The target was ferrous iron transport protein A from Candidatus Methanomassiliicoccus intestinalis.

Target sequence: MGDTMLLSMAESGENVEIKRISGKDETRRHLAGMGFIEGQRVTVISELAGGLILEIRGARIAIDRGMANRIVCE

Starting nanobody, numbered sequentially along the chain: QVQLVETGGGLVQAGGSLRLSCAASGRTISDYTIAWFRQAPGTEREFVALIWSSGGANYADSVKGRFVISRDNDKNMAYLQMNSLKSEDTAIYYCGANFVVFITGDYVTEEGFYWGQGTQVTVSS

This is the structural model for those sequences.
């Protein structure tokens, strides 16, 4: 049993695996189109004033921390 | 889908101020990152400012210290207060919403946003 946490709780430098995304189907599909799907590994690079800079699939993006609260990782 | 309508544009003298409004409908904006971009003729949209759902803000270097982005989630509104306007600020200003923003270096890109129709700001000398 691995520890699960919200993506918003991950610290800089952590590499985590996405387990599920809560919320409405439209929101989940939008995030899935950007690579936020079960099994995808992401690395937290740094924090912004209200977002997280992530590395996913070799690209750097920022996600709103409010939305990161809907993404369960281990 | 979130729908966005910008208002508050117009003609203003250099050195003056203007406040843009972004009215959202269809969805509440409480979970969205809201951004302002602008586009002058013959150019691509360029990042101006964004405000995270939590209220933190980021600005393009060209507007830091002159523009202030804000939001009022209860009214489903976002705002751009523009001060000390310059002729170089003349553009169509667009309000956008997204949960994820793409970053290239220090530049926030236009990809993935839901956009309003835009509002014209013209700064005369």
């Amino acid at each position: 049993m691995g520890d699960t946490m919200l993506l918003s709780m991950a610290e800089s430098g952590e590499n985590v695996e996405i387990k599920r995304i809560s919320g409405k189907d439209e929101t989940r599909r939008h995030l899935a189109g950007m690579g936020f799907i079960e099994g995808q590994r992401v690395t937290v690079i740094s924090e912004l004033a209200g977002g997280l800079i992530l590395e996913i699939r070799g690209a750097r993006i920022a996600i709103d921390r409010g939305m990161a609260n809907r993404i369960v990782c281990e | 889908q979130v729908q966005l309508v910008e208002t508050g544009g117009g003609l203003v003298q250099a050195g003056g101020s203007l406040r843009l409004s972004c009215a959202a409908s269809g969805r509440t904006i409480s979970d969205y990152t809201i951004a302002w971009f602008r586009q002058a003729p013959g150019t691509e949209r360029e990042f101006v400012a964004l405000i995270w759902s939590s209220g933190g803000a980021n600005y393009a270097d060209s507007v830091k210290g002159r523009f202030v982005i804000s939001r009022d989630n209860d009214k489903n509104m976002a705002y751009l207060q523009m001060n000390s306007l310059k002729s170089e600020d003349t553009a169509i200003y667009y309000c956008g919403a997204n949960f994820v923003v793409f970053i290239t270096g220090d530049y926030v890109t236009e990809e993935g946003f839901y956009w309003g129709q835009g509002t014209q700001v013209t700064v005369s000398s």

All structures and effects on binding were predicted by computer, not measured.

The first mutant combined Arg27Trp in CDR1 with Phe102Tyr in CDR3. Arg27 had formed a salt bridge with the target's Glu26 while lying near its like-charged Lys24, and Phe102 had rested against its Ile61. Predicted affinity was essentially unchanged, and the starting design remained the incumbent. Trp27 made no lasting contact, and Tyr102 only grazed the target's Arg60 and Ile61. Losing the salt bridge may have been offset by relief from repulsion.

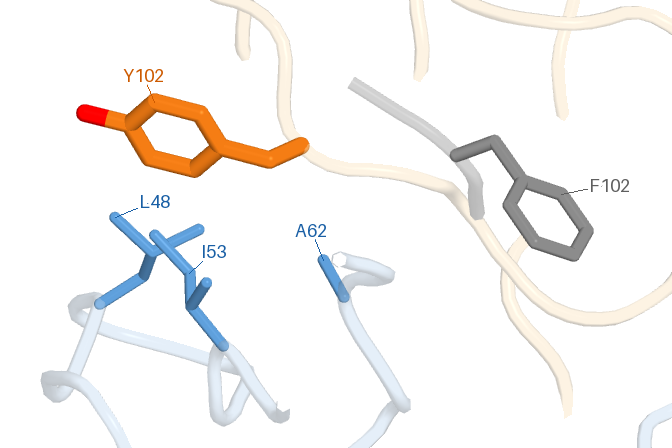
Phe102Tyr near target Leu48, Ile53 and Ala62, with the old binder laid onto the new pose, the old side chain gray, the new one orange and the target blue. Each close-up shows one of several predicted models, with close polar atoms joined by dashes; the text follows the consensus of the predictions, so the two can differ.

Phe99His altered a CDR3 residue that lay against the target's helical Thr27 and Met67 and made a backbone hydrogen bond with its Asp64. Predicted binding stayed about level. Histidine kept that bond and the Met67 contact but lost Thr27, suggesting that a smaller, more polar ring was tolerated.

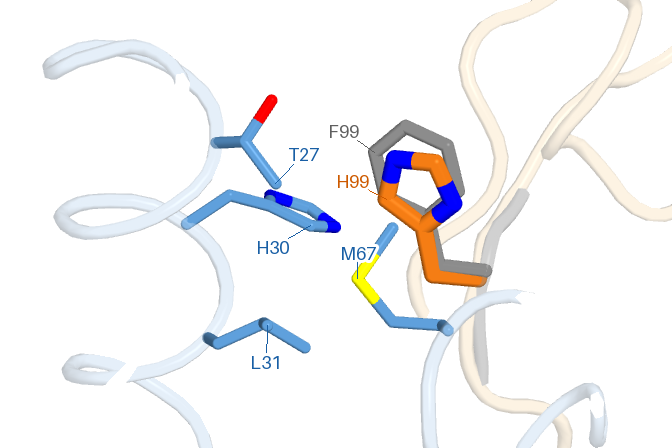
Phe99His with target Thr27, His30, Leu31 and Met67.

Thr33Asn in CDR1 and Asn98Arg in CDR3 replaced residues that hydrogen-bonded to the target's Asp64 and His30, respectively. The pair was predicted to diminish binding. The mutant could not be placed reliably on the target, so its contacts were unknown and neither change could be singled out.

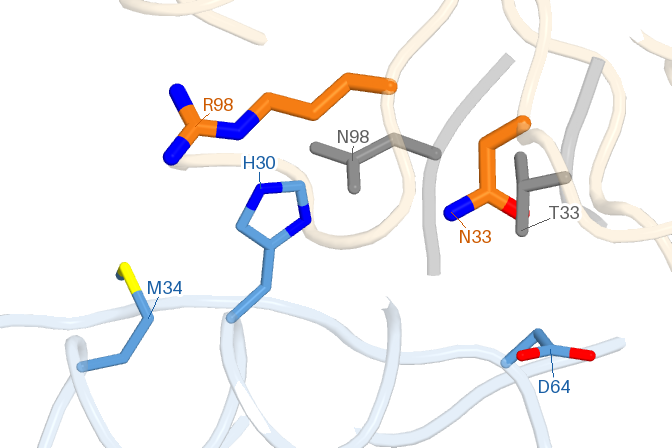
Asn98Arg and Thr33Asn with target His30, Met34 and Asp64.

Phe99Arg put a long, charged side chain where the ring had met the target's Thr27 and Met67. Predicted affinity was lower. The modelled pose was again too uncertain to interpret, and the result counted against arginine here without implicating positive charge in general.

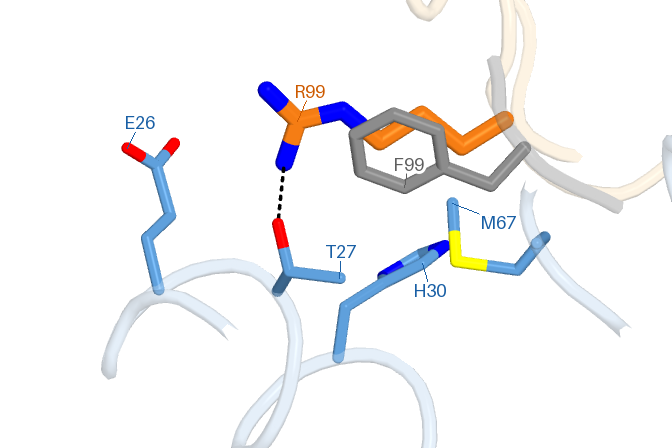
Phe99Arg with target Glu26, Thr27, His30 and Met67.

In CDR2, Trp52Tyr was paired with Ala57Met. Trp52 had covered the target's turn from Leu48 to Gly51 along with Asp64, while Ala57 had just brushed its Ala49. There was no clear predicted gain or loss. Tyr52 gave up the target's Leu48 and Ala49 but reached Ala62, and Met57 found no partner. Although the binder's Thr33 and Phe99 lost their hydrogen bonds to target Asp64, tyrosine seemed an adequate cover for the glycine-rich turn.

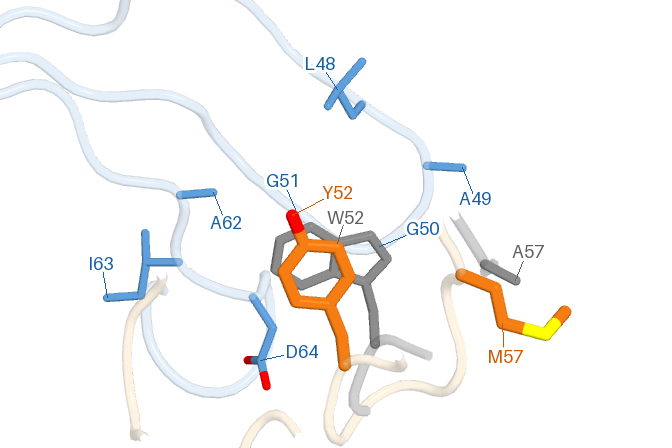
Trp52Tyr and Ala57Met with target Leu48 through Gly51 and Ala62 through Asp64.

Thr28His changed a CDR1 residue with no regular target contact, and the accompanying Ile103Leu changed a CDR3 residue seated on the target's strand residues Ile53 and Ala62. Predicted binding was stronger, and this mutant became the incumbent. His28 also stayed clear of the target, while Leu103 retained only Ile53. Leucine's different branching may have suited the strand surface, but the contacts did not explain the gain or assign it to either change.

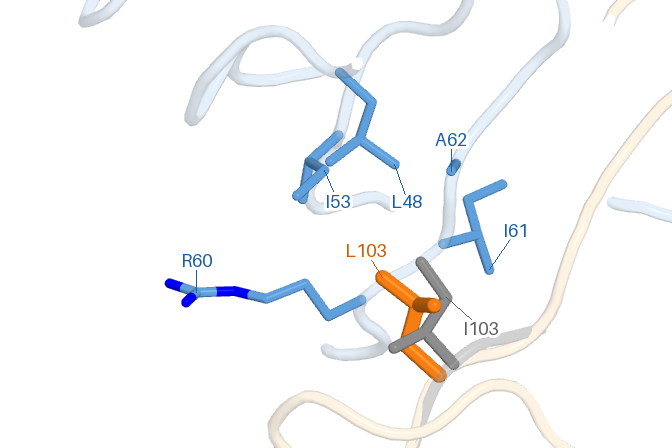
Ile103Leu with target Leu48, Ile53, Arg60, Ile61 and Ala62.

Val100Ile enlarged a CDR3 side chain nestled among the target's Met34, Ile61 and Ile63. Predicted affinity hardly moved. Isoleucine kept these neighbours and added Leu31 and Phe36, so the hydrophobic pocket between helix and strand apparently had room for another carbon without rewarding it.

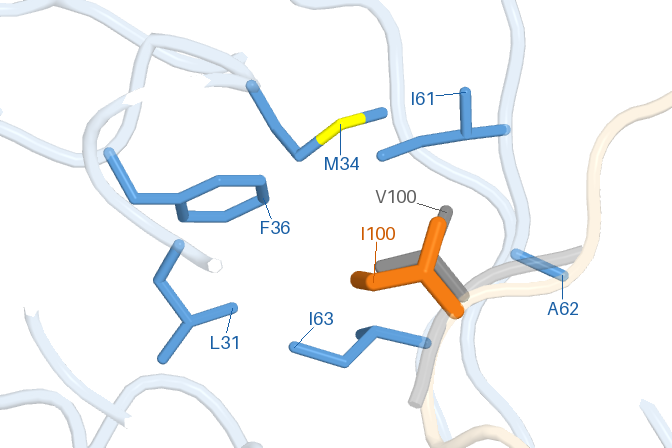
Val100Ile with target Leu31, Met34, Phe36, Ile61, Ala62 and Ile63.

Leu103Tyr introduced an aromatic ring where leucine had touched the target's Ile53. The result was a predicted loss. Tyrosine contacted both Ile53 and Leu48 of the target, and the binder's Val100 and Val101 gained contacts, although its Arg27 came near the target's like-charged Lys24. A broad ring probably fitted these strands less well than a compact aliphatic group, despite touching more.

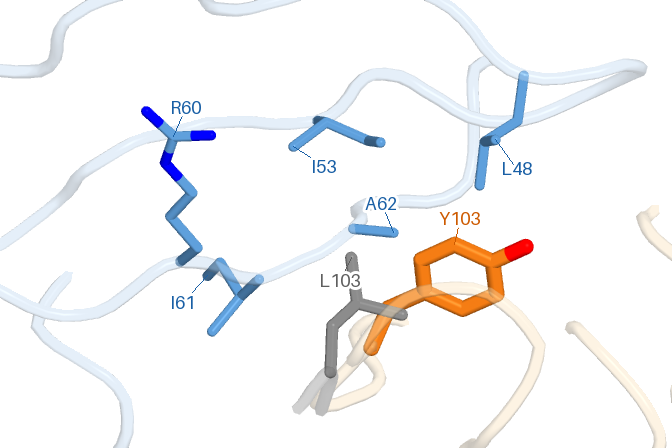
Leu103Tyr with target Leu48, Ile53, Arg60, Ile61 and Ala62.

Val100Thr exchanged a methyl for a hydroxyl in the pocket lined by the target's Met34, Ile61 and Ile63. Predicted binding was weaker. Threonine held the two isoleucines but lost Met34, and the binder's Tyr114 no longer lay against target His30. Since threonine and valine are similar in shape, the likely cost was placing a polar group in nonpolar surroundings.

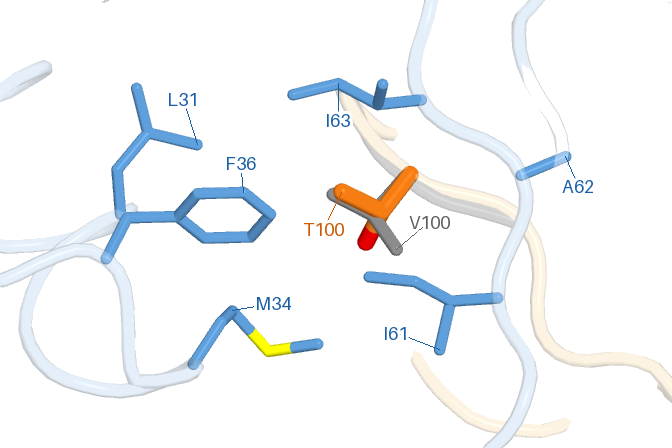
Val100Thr with target Leu31, Met34, Phe36, Ile61, Ala62 and Ile63.

Another mutant joined Leu103Tyr to Tyr114Glu, also in CDR3. Leu103 had touched the target's Ile53, and Tyr114 had both leaned on and hydrogen-bonded to its His30. Predicted affinity was lower than the incumbent's. Tyr103 met the target's Ile53, Arg60 and Ala62, bonding to the Arg60 backbone, but Glu114 was disengaged, and the binder's Asn98 and Phe99 lost hydrogen bonds. Leu103Tyr had been unfavorable alone, so the glutamate's share was unclear.

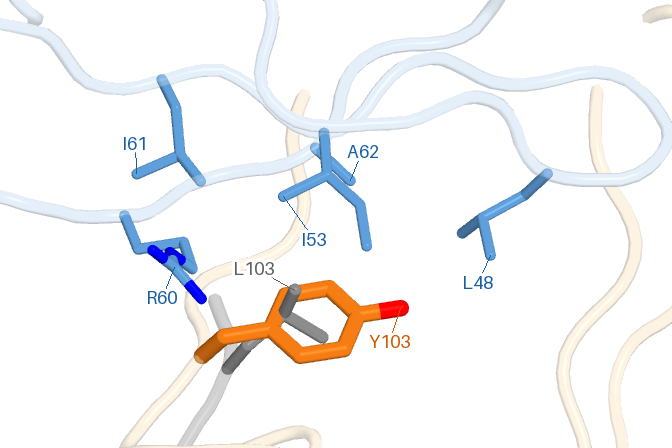
Leu103Tyr with target Leu48, Ile53, Arg60, Ile61 and Ala62.

Arg27Lys and Tyr32Val altered two CDR1 residues, the first salt-bridged to the target's Glu26 and the second at the fringe of its Asp64. Together they were predicted to diminish binding. Lys27 kept the bridge and Val32 kept the marginal contact, leaving no evident cause at the interface. Tyr32 may have helped support the binder's own loops.

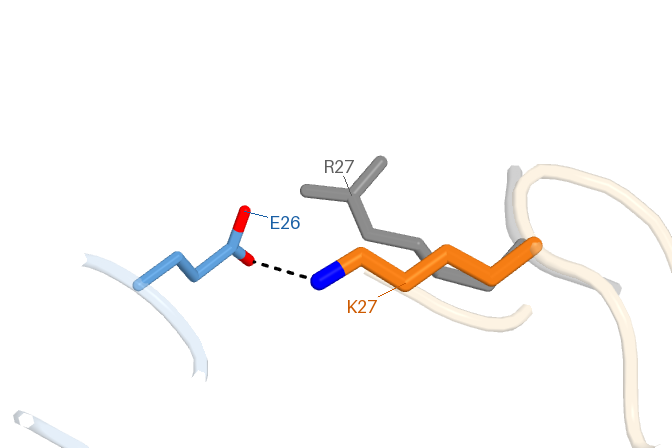
Arg27Lys with target Glu26.

Phe99Leu was combined with Glu111Lys in CDR3. In the incumbent, Phe99 touched the target's Thr27, His30 and Met67 and bonded to its Asp64 backbone, whereas Glu111 had no persistent contact. This brought a predicted gain, and both changes were carried forward. Leu99 touched only His30, and Lys111 remained off the target. The binder's Trp52 gained target Ala62 and Ile63, though Thr33 lost its bond to Asp64. The interface may have settled differently, or the charge reversal may have acted at a distance.

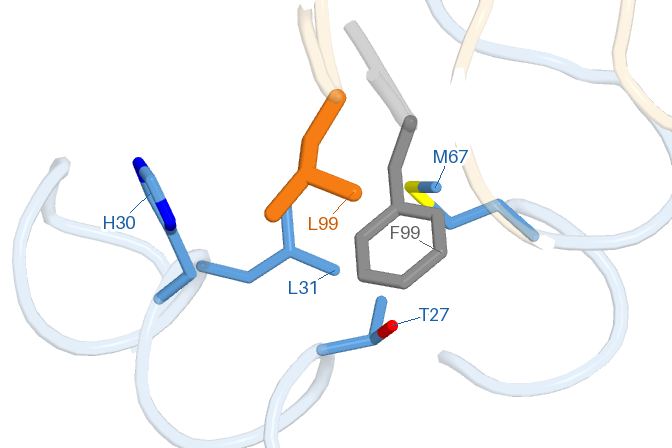
Phe99Leu with target Thr27, His30, Leu31 and Met67.

Arg27Ile and Leu103Trp came next. Arg27 had been paired with the target's Glu26, while Leu103 now lay on its Ile53 and Arg60, with a backbone hydrogen bond to the latter. Predicted binding was far weaker. Ile27 made no consistent contact, Trp103 touched only the target's Leu48, and the binder's Ser54 lost both hydrogen bonds to target Asp64. The bulky indole plausibly disturbed the strand pairing, in keeping with the tyrosine result, though the lost salt bridge may have contributed.

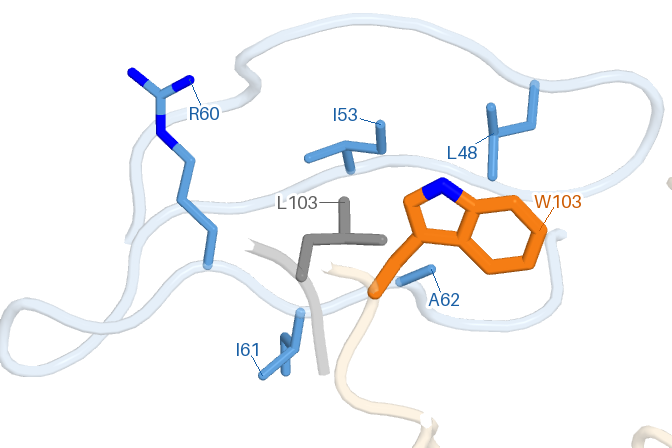
Leu103Trp with target Leu48, Ile53, Arg60, Ile61 and Ala62.

Phe102Leu removed a ring that spanned the target's Met34 and Ile61. The predicted loss was large. Leucine contacted only Ile61, and the binder's Ser54 lost a hydrogen bond to target Asp64. Given the earlier tolerance of tyrosine, this position appeared to need an aromatic side chain, perhaps for its broad, flat face.

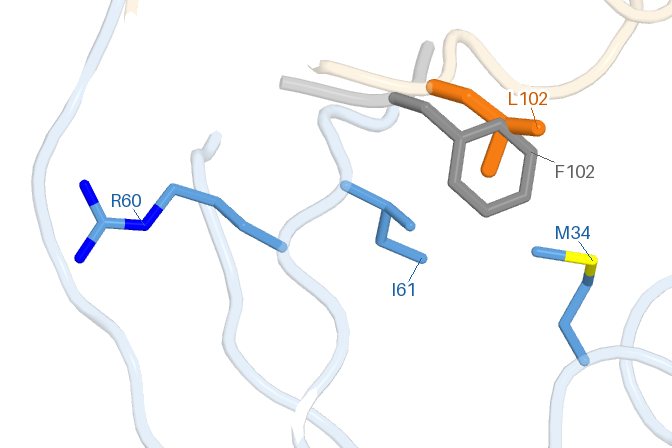
Phe102Leu with target Met34, Arg60 and Ile61.

Asn58Tyr changed a CDR2 residue that had only skimmed the target's Leu48 and Ala49. It was predicted to boost binding, and the mutant became the incumbent. The ring settled against both residues, and the binder's Trp52 gained a hydrogen bond to the backbone of target Leu48. Covering this nonpolar edge of the turn probably accounted for the gain.

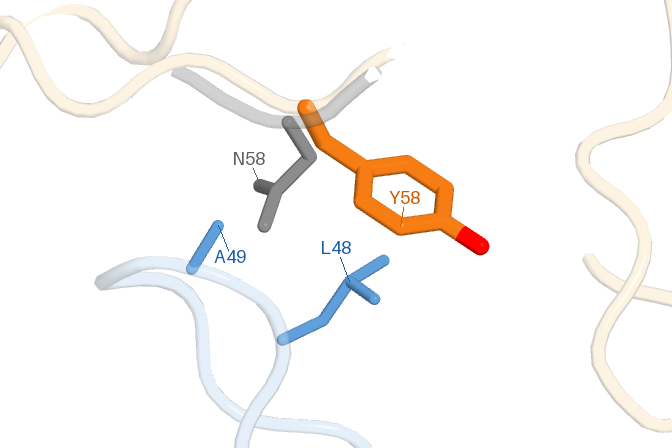
Asn58Tyr with target Leu48 and Ala49.

Tyr114Leu replaced a residue that by now made only glancing contact with the target's His30. Predicted affinity was much the same, and the change was not kept. Leucine did not engage the target, and the binder's Tyr58 lost target Ala49. Position 114 seemed peripheral in this background.

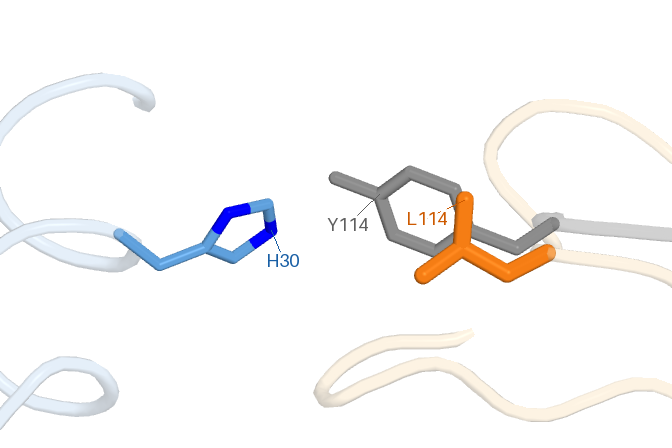
Tyr114Leu with target His30.

Trp52Phe was tested with Val101Ile. Trp52 had hydrogen-bonded to the target's backbone at Leu48 and Ala49 while covering Gly50, Gly51 and Ala62 through Asp64, and Val101 had made a backbone bond with its Ala62. Predicted affinity was lower. Ile101 kept that bond and Phe52 kept broad contact, but the pose shifted, breaking the binder's Arg27 salt bridge and Ser54 hydrogen bonds. Unlike tryptophan or tyrosine, phenylalanine has no side-chain donor to anchor it, though the larger Ile101 could also have caused the shift.

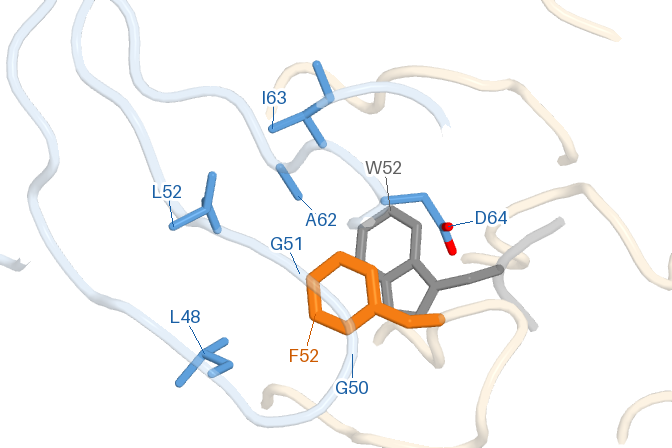
Trp52Phe with target Leu48, Gly50, Gly51, Leu52 and Ala62 through Asp64.

Ser54Ala removed the hydroxyl from a CDR2 residue that bonded to the target's Asp64 through both side chain and backbone. This single change gave a predicted loss. Alanine scarcely met Asp64, and a new backbone bond from the binder's Ser53 evidently did not compensate. The carboxylate seemed to favor a small hydrogen-bond donor here.

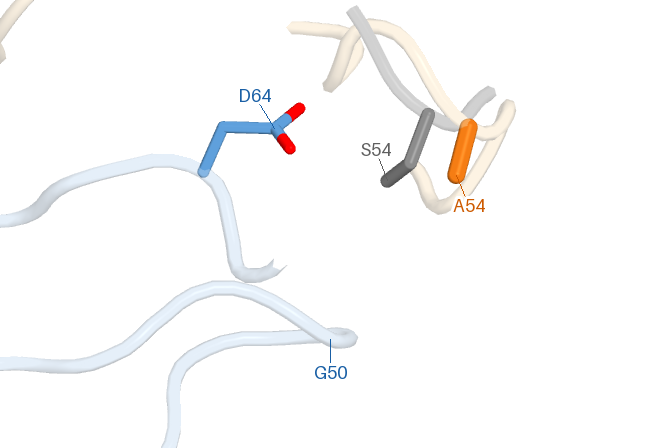
Ser54Ala with target Gly50 and Asp64.

Tyr58His and Leu99Lys were made together. Tyr58 had rested on the target's Leu48 and Ala49, and Leu99 on its Thr27 and His30. Predicted binding was stronger, and both changes were retained. His58 kept Leu48, while Lys99 ran along the target's Glu26, Thr27 and His30 and hydrogen-bonded to Thr27. The binder's Val100 lost target Ile61. Lysine's slender chain and terminal amine may have suited this polar helix face better than arginine's broad head had in an earlier background, but its effect could not be separated from that of His58.

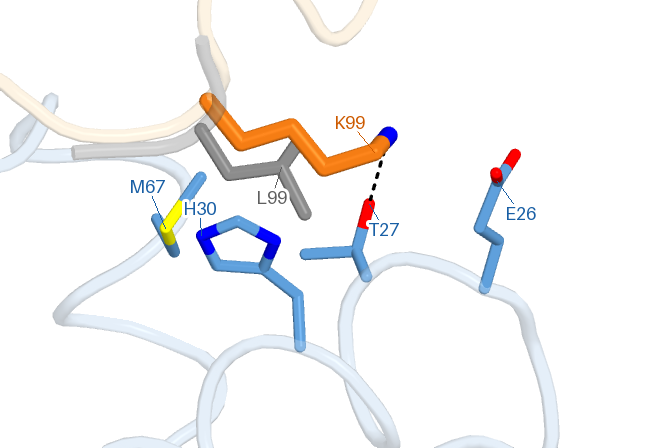
Leu99Lys with target Glu26, Thr27, His30 and Met67.

This last mutant was the best design overall, carrying Thr28His, Asn58His, Phe99Lys, Ile103Leu and Glu111Lys relative to the start. Its predicted binding was far stronger than that of the starting nanobody, and its interface was modelled with confidence.

Final sequence: QVQLVETGGGLVQAGGSLRLSCAASGRHISDYTIAWFRQAPGTEREFVALIWSSGGAHYADSVKGRFVISRDNDKNMAYLQMNSLKSEDTAIYYCGANKVVFLTGDYVTEKGFYWGQGTQVTVSS

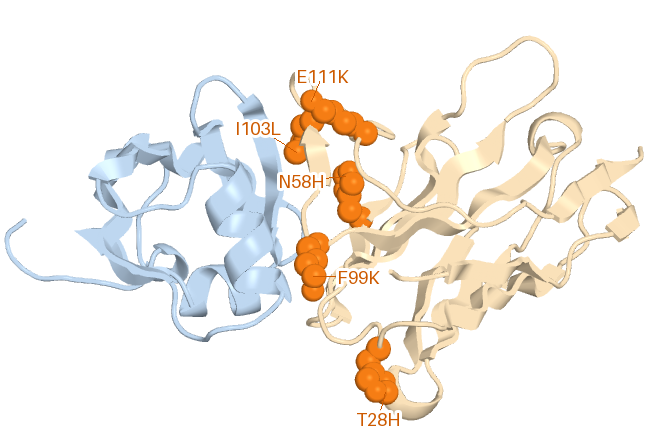
The final complex, with the target pale blue, the binder pale orange and the side chains that differ from the start as orange spheres.

Overall, the predictions favored a binder whose CDR3 paired with the target's strand, through backbone bonds from Val101 to target Ala62 and from Leu103 to target Arg60, with the binder's Asp106 salt-bridged to that arginine. Along this stretch they favored valine or isoleucine at binder position 100, an aromatic ring at 102 and a compact aliphatic side chain at 103. In CDR2, they favored a ring able to donate a hydrogen bond at 52, a ring at 58 against target Leu48, and serine at 54 to bond with target Asp64. Position 99 accepted varied side chains against the target's helix, with lysine in the best design.

The changes to avoid, by these predictions, were polar threonine at binder position 100, leucine at 102, large aromatics at 103, arginine at 99 and removal of the Ser54 hydroxyl. Extra contacts alone did not ensure higher predicted affinity, which seemed to depend more on side chains that fitted the nonpolar surface while preserving the hydrogen bonds around it.